# Nanobody variants against a GyrI-like domain-containing protein

## The starting design

The starting design was a nanobody (VHH) that sat with its third binding loop, CDR3, along a strand of a GyrI-like domain-containing protein from Streptomyces. All structures described here were computed, and whether a mutation strengthened or weakened binding was likewise a prediction, untested by experiment.

Target sequence: MEPYTMPLAPLEALDAPPVAVEVVLLRHDPAEGFTYRQLATTLRRGMRPDQAARSLALLGEGDDTHVVHSTSWRTTRQGGITLTYLVHPDPAPGRPGIPLPEPHVIAYASRPGHPTPQGLEMGHVVAHAVRHLAFLEGSDPAIATHPELVRSLRSLPATTAGEIPYA

Starting nanobody sequence: QLQLVESGGGLVQAGGSMRLSCAASGTLPPDVMGWHRQAPGKQRELVARISFDGTNYDDSVKGRFTISRDNTKNTVYLQMNSLKVEDTAVYYCAASLVIDYYDNNYFDYWGQGTQVTVSS

Folding the sequences together gives this model.
Amino acid sequence: MEPYTMPLAPLEALDAPPVAVEVVLLRHDPAEGFTYRQLATTLRRGMRPDQAARSLALLGEGDDTHVVHSTSWRTTRQGGITLTYLVHPDPAPGRPGIPLPEPHVIAYASRPGHPTPQGLEMGHVVAHAVRHLAFLEGSDPAIATHPELVRSLRSLPATTAGEIPYA
Amino acid sequence: QLQLVESGGGLVQAGGSMRLSCAASGTLPPDVMGWHRQAPGKQRELVARISFDGTNYDDSVKGRFTISRDNTKNTVYLQMNSLKVEDTAVYYCAASLVIDYYDNNYFDYWGQGTQVTVSS
């Protein structure tokens, strides 16, 4: 028996704000720490957000050698929604990346189940995503298959994300 | 597999206005569209871009140029007001299927270019 369904006009035809998927492609080097790349695309009809994230990262649906994990979401100035995924390791490590800011310099991160606050710098979104993985480390088996990531997540200062003030 | 067809260029007097159009066709709509220009003897430069994440303008055109997009036609427009002789260039439509936040000037697909000439 099918659950409740309602025919809908295509979002493009209704001029509705888009849903986007972004991927933070995370790298870690013991000497240099964390760096990242960031890509995004509009979520196309018929595609799940995790499929879009894998496609952005050039990973197949069956790939189990990379962490692919949703971490947060935010509204955009145009009224749309961006869903943030993290991928580790970055499948294209030769591309230039951006250093991850220190977690203690990030003013604040969103709470679970709430949108990332508007106006944050993109580095803050990325740092929140990394802290989210640290929170999930003990409960997500995909993270456990990457021991260098686990070690790096455990070395992060605990004080900044867990102490996020009110928005 | 994305084709860009530009229109709207030509000759205009300084202080005047002109609107450029660029229609995209292909199997997937581009996430990013924009305009670049290249004046004689100069490097191609970004003029304006638009995505679901907003718009960006070169400082030299802010307040005078407006980029907009009709998603039902996959067409981007560049409304150019208060034109100056310095705006004379070949204007190129550009598009990308994805947004790369590291390189806002990267575009995979380009139009043929349309000449805009501003006379004094």

Residues are numbered sequentially along each chain, without an antibody numbering scheme. In CDR3, Ile99 and Tyr101 formed backbone-to-backbone hydrogen bonds with target Ala40 and Gln38, respectively, and packed against the same strand. Between them, Asp100 lay against target Leu39 and formed a salt bridge with target Arg95. On either side, Val98 touched Leu56 in a target helix, and Tyr102 rested on the target loop residues Pro96 and Ile98.

CDR1 held the end of the strand, where Asp31 hydrogen-bonded to target Thr41 and Thr42 and paired with the charge of target Arg44. The binder's Pro29 met that arginine through packing and a backbone hydrogen bond. From CDR2, Phe52 leaned on target Ala20.

## Leucine in place of Asp100

The first candidate, with leucine in place of Asp100, came out about level with the starting design in the prediction. Leucine kept the contact with target Leu39 but gave up the salt bridge to Arg95, while the binder's Tyr102 gained packing and a hydrogen bond with target Arg37. Either the salt bridge mattered little or the new contacts offset its loss. The mutation was not kept.

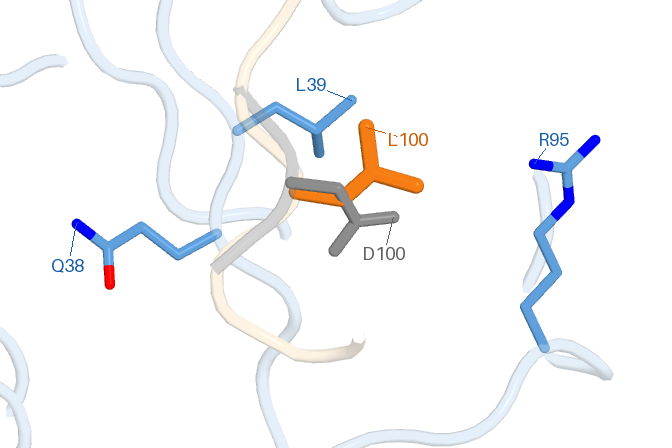
Leucine in place of Asp100 near target Gln38, Leu39 and Arg95, with the old side chain gray, the new one orange and target residues blue. Throughout, dashed lines are the polar contacts of just the one model drawn; the discussion ignores those that don't recur across predictions.

## Tyrosine in place of Asp31

Tyrosine in place of Asp31 was expected to hurt binding greatly. Aspartate had engaged target Thr41, Thr42 and Arg44 with a short, charged side chain, and a bulky ring may have fitted that site poorly. The candidate could not be placed reliably on the target, so its own contacts were unknown.

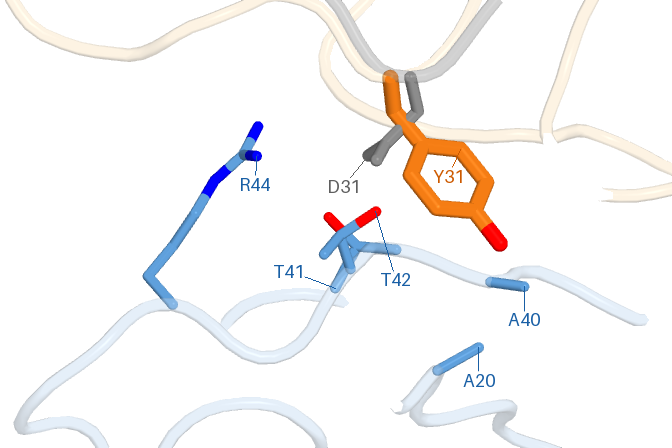
Tyrosine in place of Asp31, with target Ala20, Ala40, Thr41, Thr42 and Arg44.

## Phenylalanine in place of Asp31

With phenylalanine in place of Asp31, the candidate fell far behind the starting design in the prediction. It too lacked a dependable pose. Phenylalanine offered similar bulk and no polar group for the target's threonines or arginine, suggesting that the difficulty lay in the ring rather than in tyrosine's hydroxyl.

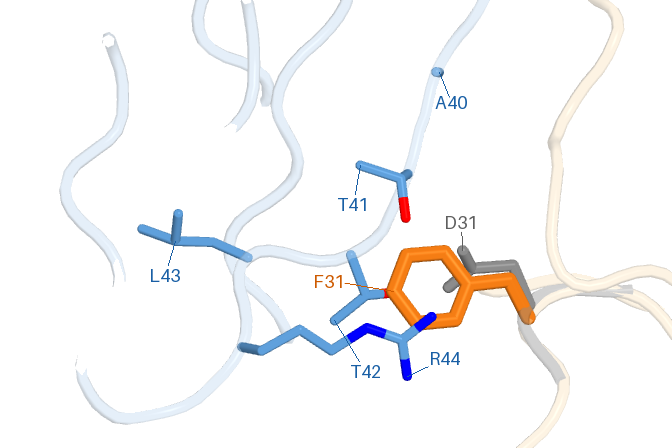
Phenylalanine in place of Asp31, laid onto the earlier design's pose, with target residues Ala40 through Arg44.

## Histidine in place of Tyr101

Histidine in place of Tyr101 came out behind in the prediction. Tyrosine had packed against target Gln38 and Ala40, which a smaller, more polar ring may have covered less well. The modelled complex was too uncertain to confirm this.

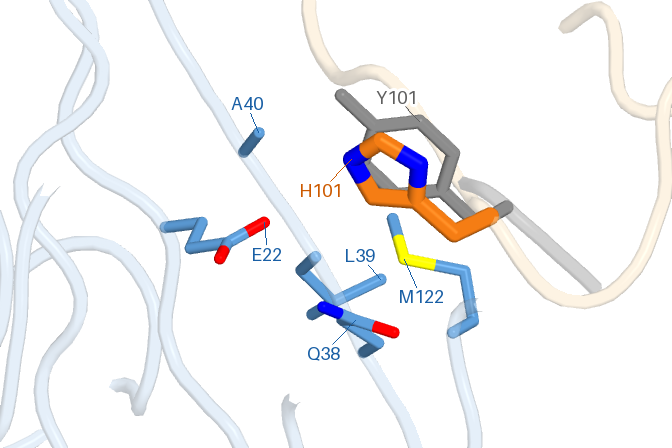
Histidine in place of Tyr101, with target Glu22, Gln38, Leu39, Ala40 and Met122.

## Glutamate in place of Asp31 and isoleucine in place of Phe52

Together, glutamate in place of Asp31 and isoleucine in place of Phe52 were expected to hurt. Glutamate preserved the charge that had faced target Arg44 but lengthened the side chain, while isoleucine removed the ring that had met target Ala20. No trustworthy pose emerged, and neither mutation could be blamed individually.

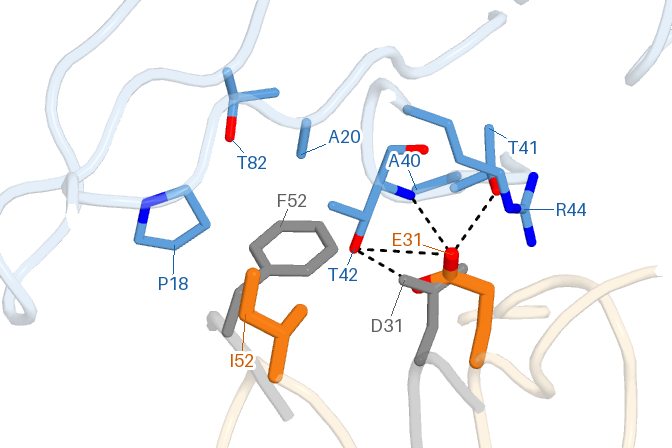
Glutamate in place of Asp31 and isoleucine in place of Phe52, with target residues including Ala20, Thr41, Thr42 and Arg44.

## Glutamine in place of Tyr101

The prediction put glutamine in place of Tyr101 far behind the starting design. Glutamine could in principle have kept the backbone hydrogen bond to target Gln38, so the loss hinted that tyrosine's side chain helped hold the loop against the strand. The candidate's placement remained unresolved.

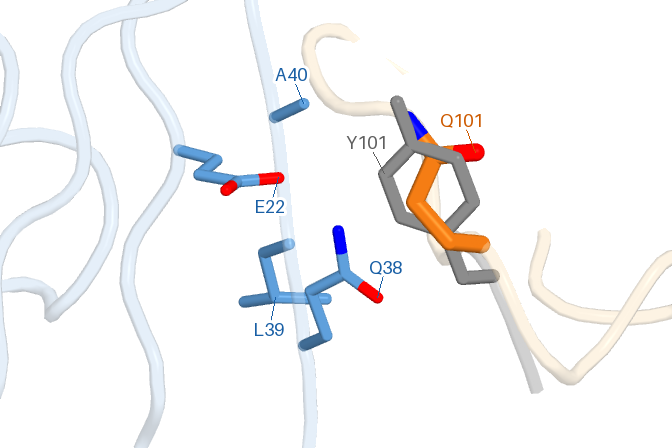
Glutamine in place of Tyr101, with target Glu22, Gln38, Leu39 and Ala40.

## Asparagine in place of Asp31 and tryptophan in place of Tyr101

A candidate combining asparagine in place of Asp31 with tryptophan in place of Tyr101 came out far behind in the prediction. One mutation removed the charge facing target Arg44, and the other enlarged the ring beside target Gln38 and Ala40. With no reliable structure and neither mutation tried alone, their effects could not be separated.

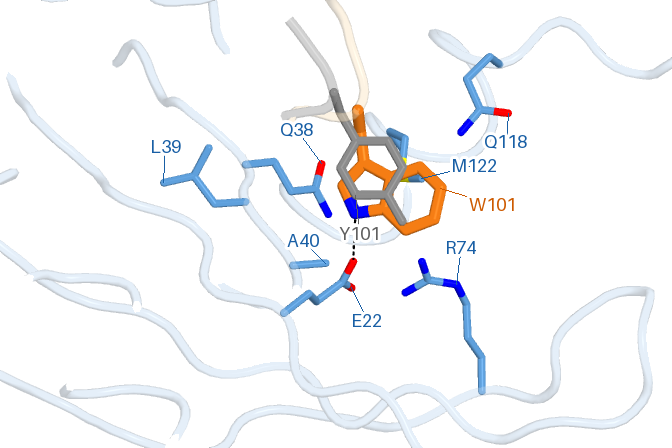
Tryptophan in place of Tyr101, with target residues including Glu22, Gln38, Ala40, Arg74 and Met122.

## Lysine in place of Tyr101

Lysine in place of Tyr101 was expected neither to help nor to hurt appreciably, and was not carried forward. In a shifted pose, lysine kept the backbone bond and packing with target Gln38, reached Met122 and formed a salt bridge with Glu22, although it approached the like charge of target Arg74. Binder Val98 and Tyr102 gained contact with target Leu39 and Met122, respectively, while Pro29 stopped packing against target Arg44. Lysine's long hydrocarbon stem and charged tip apparently made up for the missing ring.

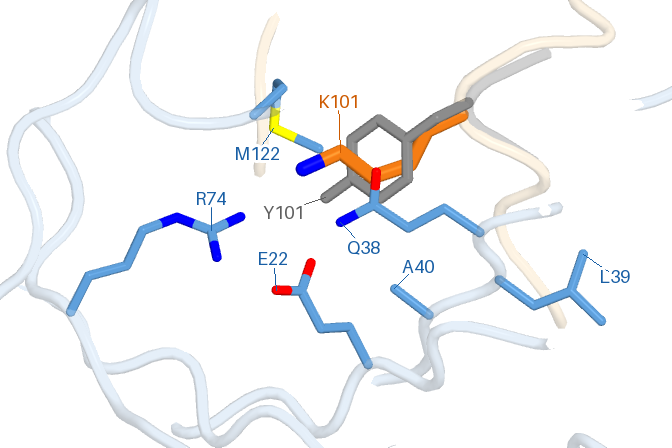
Lysine in place of Tyr101, with target Glu22, Gln38, Leu39, Ala40, Arg74 and Met122.

## Serine in place of Tyr101

Serine in place of Tyr101 was expected to hurt severely. No dependable pose was obtained, but serine had neither tyrosine's broad surface for target Gln38 and Ala40 nor lysine's reach toward target Glu22, which plausibly explained the loss.

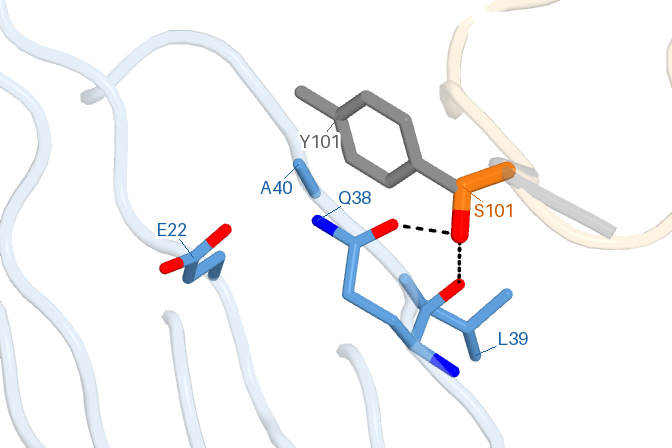
Serine in place of Tyr101, with target Glu22, Gln38, Leu39 and Ala40.

## Lysine in place of Asn104

Lysine in place of Asn104 left the prediction essentially unchanged and was not kept. Neither residue at this CDR3 position made lasting contact with the target, so the added charge had no evident partner. The binder's Pro29 lost its packing against target Arg44 at no apparent cost.

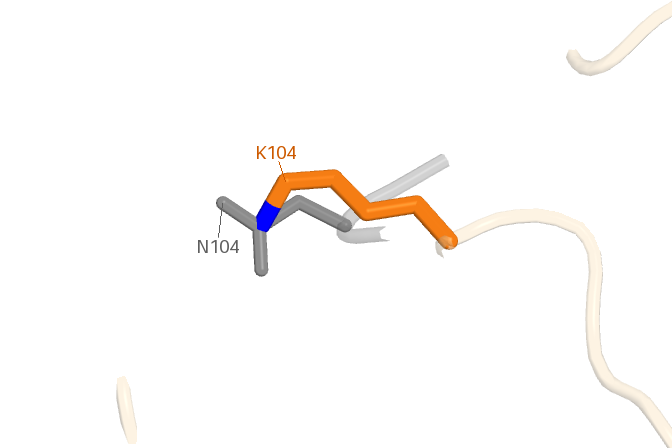
Lysine in place of Asn104, with no target residue close enough to be drawn.

## Proline in place of Asp31

Proline in place of Asp31 came out about even in the prediction, leaving the starting design as the best design so far. Proline only grazed target Thr41 and Thr42, and aspartate's hydrogen bonds and salt bridge disappeared. Binder Pro29 also let go of target Arg44, while Val98 gained packing against target Leu39. The polar contacts were therefore replaceable, perhaps because a compact, rigid residue could maintain a suitable loop shape without them.

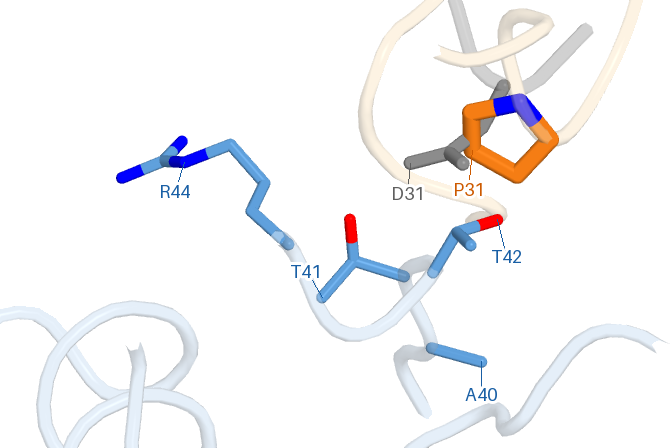
Proline in place of Asp31, with target Ala40, Thr41, Thr42 and Arg44.

## Asparagine in place of Tyr102

Asparagine in place of Tyr102 came out ahead in the prediction, and this candidate became the best design so far. Whereas tyrosine had rested on target Pro96 and Ile98, asparagine packed against target Arg37 and Ile98 and hydrogen-bonded to the backbone of Gln38. An amide is well suited to an exposed strand backbone, and this bond may have outweighed the loss of the ring and of binder Pro29's packing against target Arg44.

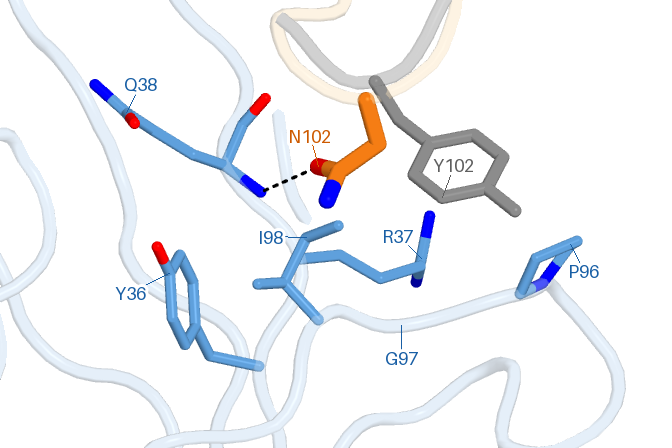
Asparagine in place of Tyr102, with target Tyr36, Arg37, Gln38, Pro96, Gly97 and Ile98.

## Tyrosine in place of Asp31, alongside Asn102

Tyrosine in place of Asp31, now in the design carrying Asn102, was again expected to hurt greatly. This time the ring could be modelled lying against target Thr41 and Thr42, without aspartate's hydrogen bonds or salt bridge. Binder Pro29 also lost its backbone bond to target Arg44. Because proline had shed the same bonds harmlessly, bulk or altered loop shape seemed the likelier cause.

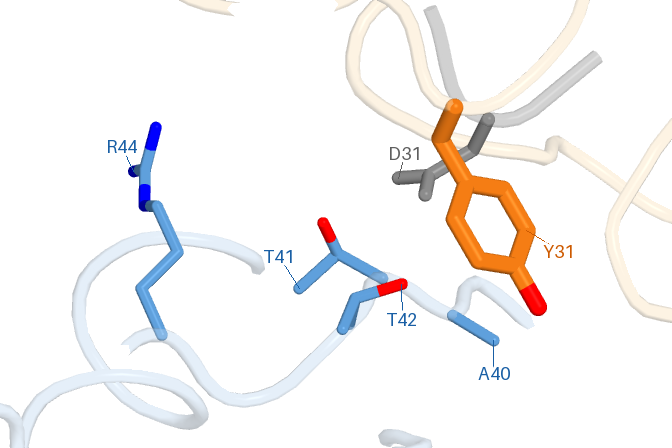
Tyrosine in place of Asp31, with target Ala40, Thr41, Thr42 and Arg44.

## Valine in place of Ile99

The prediction placed valine in place of Ile99 on a par with the best design so far, and isoleucine stayed. Valine preserved both the backbone bond and the packing with target Ala40, suggesting that either branched side chain sufficed. At target Thr41, binder Phe52 gained packing while binder Leu97 lost a backbone hydrogen bond present in the best design so far.

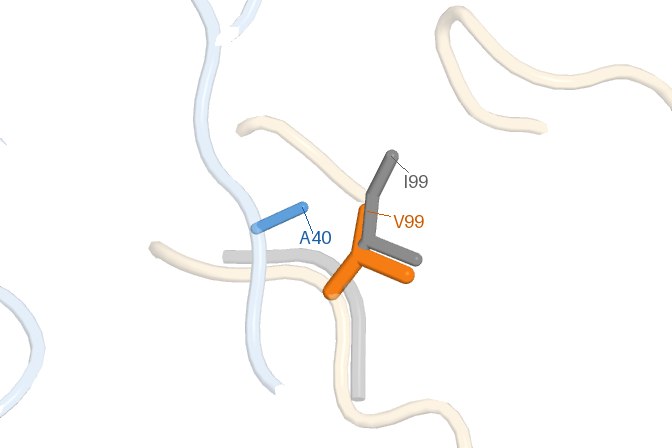
Valine in place of Ile99, with target Ala40.

## Phenylalanine in place of Leu97

Phenylalanine in place of the binder's Leu97 was expected to help, and it joined Asn102 in the best design so far. Both leucine and phenylalanine bonded to target Thr41 through their backbone, so the contacts did not explain the gain. The ring may have steadied the base of CDR3, but this remained conjecture.

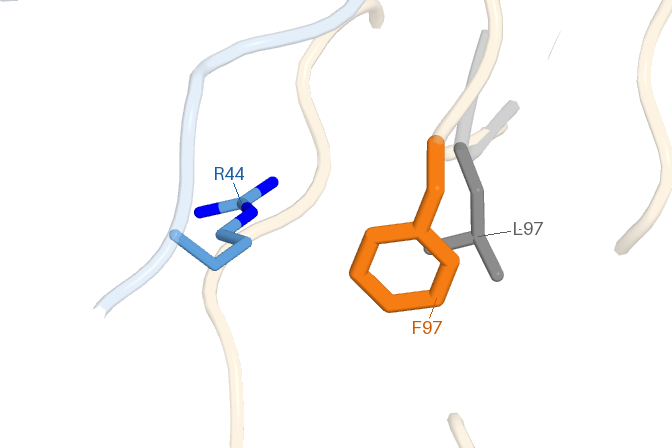
Phenylalanine in place of Leu97, with target Arg44.

## Glutamine in place of Asn102

With glutamine in place of Asn102, the candidate roughly matched the best design so far in the prediction, and asparagine was retained. The longer amide kept the contacts with target Arg37, Ile98 and the Gln38 backbone, and also touched target Gly97. The shared amide group seemed to matter more than its reach.

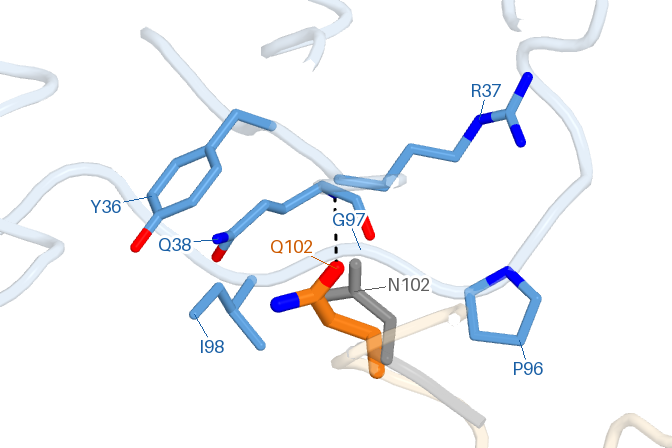
Glutamine in place of Asn102, with target Tyr36, Arg37, Gln38, Pro96, Gly97 and Ile98.

## Aspartate in place of Asn56 and glycine in place of Asp100

Aspartate in place of Asn56, combined with glycine in place of Asp100, came out ahead of the best design so far in the prediction, and both were kept. Binder position 56, in CDR2, had no persistent target contact before or after. Glycine gave up the salt bridge to target Arg95 and only brushed Gln38 and Leu39.

Other binder residues took over these sites: Asp103 paired with target Arg95 and packed against Pro96, and Tyr106 met target Leu39. Meanwhile, Asn102 lost its contacts with target Arg37 and the Gln38 backbone. Glycine's flexibility may have allowed this rearrangement, but neither mutation was tried alone, so the gain belonged to the pair.

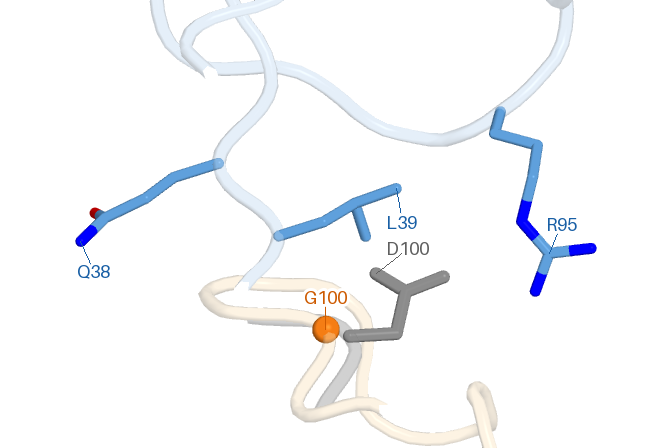
Glycine in place of Asp100, with target Gln38, Leu39 and Arg95.

## The final design

The best design overall carried aspartate in place of Asn56, phenylalanine in place of Leu97, glycine in place of Asp100 and asparagine in place of Tyr102. It came out far ahead of the starting design in the prediction, with a confidently modelled interface.

Final nanobody sequence: QLQLVESGGGLVQAGGSMRLSCAASGTLPPDVMGWHRQAPGKQRELVARISFDGTDYDDSVKGRFTISRDNTKNTVYLQMNSLKVEDTAVYYCAASFVIGYNDNNYFDYWGQGTQVTVSS

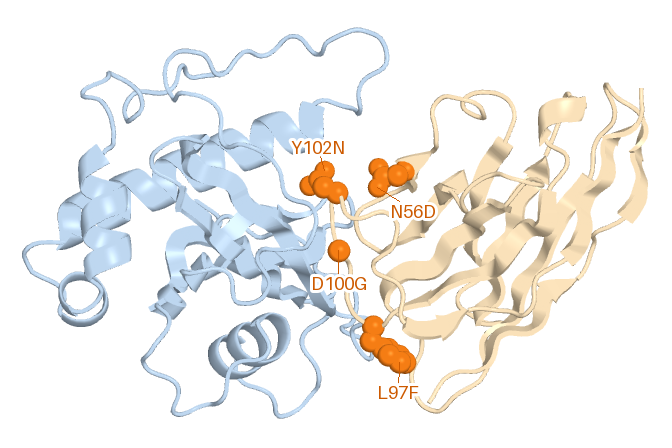
The whole final complex, with the target pale blue, the binder pale orange and side chains that differ from the start as orange spheres.

## What the predictions favored

The predictions favored a binder whose CDR3 backbone followed the target strand, with positions 97, 99 and 101 bonded to target Thr41, Ala40 and Gln38, respectively. Phenylalanine was preferred to leucine at 97, isoleucine or valine served at 99, and tyrosine suited 101, with lysine a comparable alternative in a shifted pose. At 102, an amide beside target Ile98 was favored over tyrosine, although its hydrogen bond did not persist in the final design.

Around this core, binder Phe52 covered target Ala20, Val98 met target Leu39 and Leu56, and Tyr106 lay against target Leu39 and Arg95. Binder position 100 did not need a charge, and Asp103 ultimately supplied the partner for target Arg95. In CDR1, position 31 favored a compact residue, either proline or aspartate, whose final contacts were with target Thr42 alone.

The clearest choices to avoid, according to the predictions, were tyrosine or phenylalanine at binder position 31 and serine, glutamine or, less severely, histidine at position 101.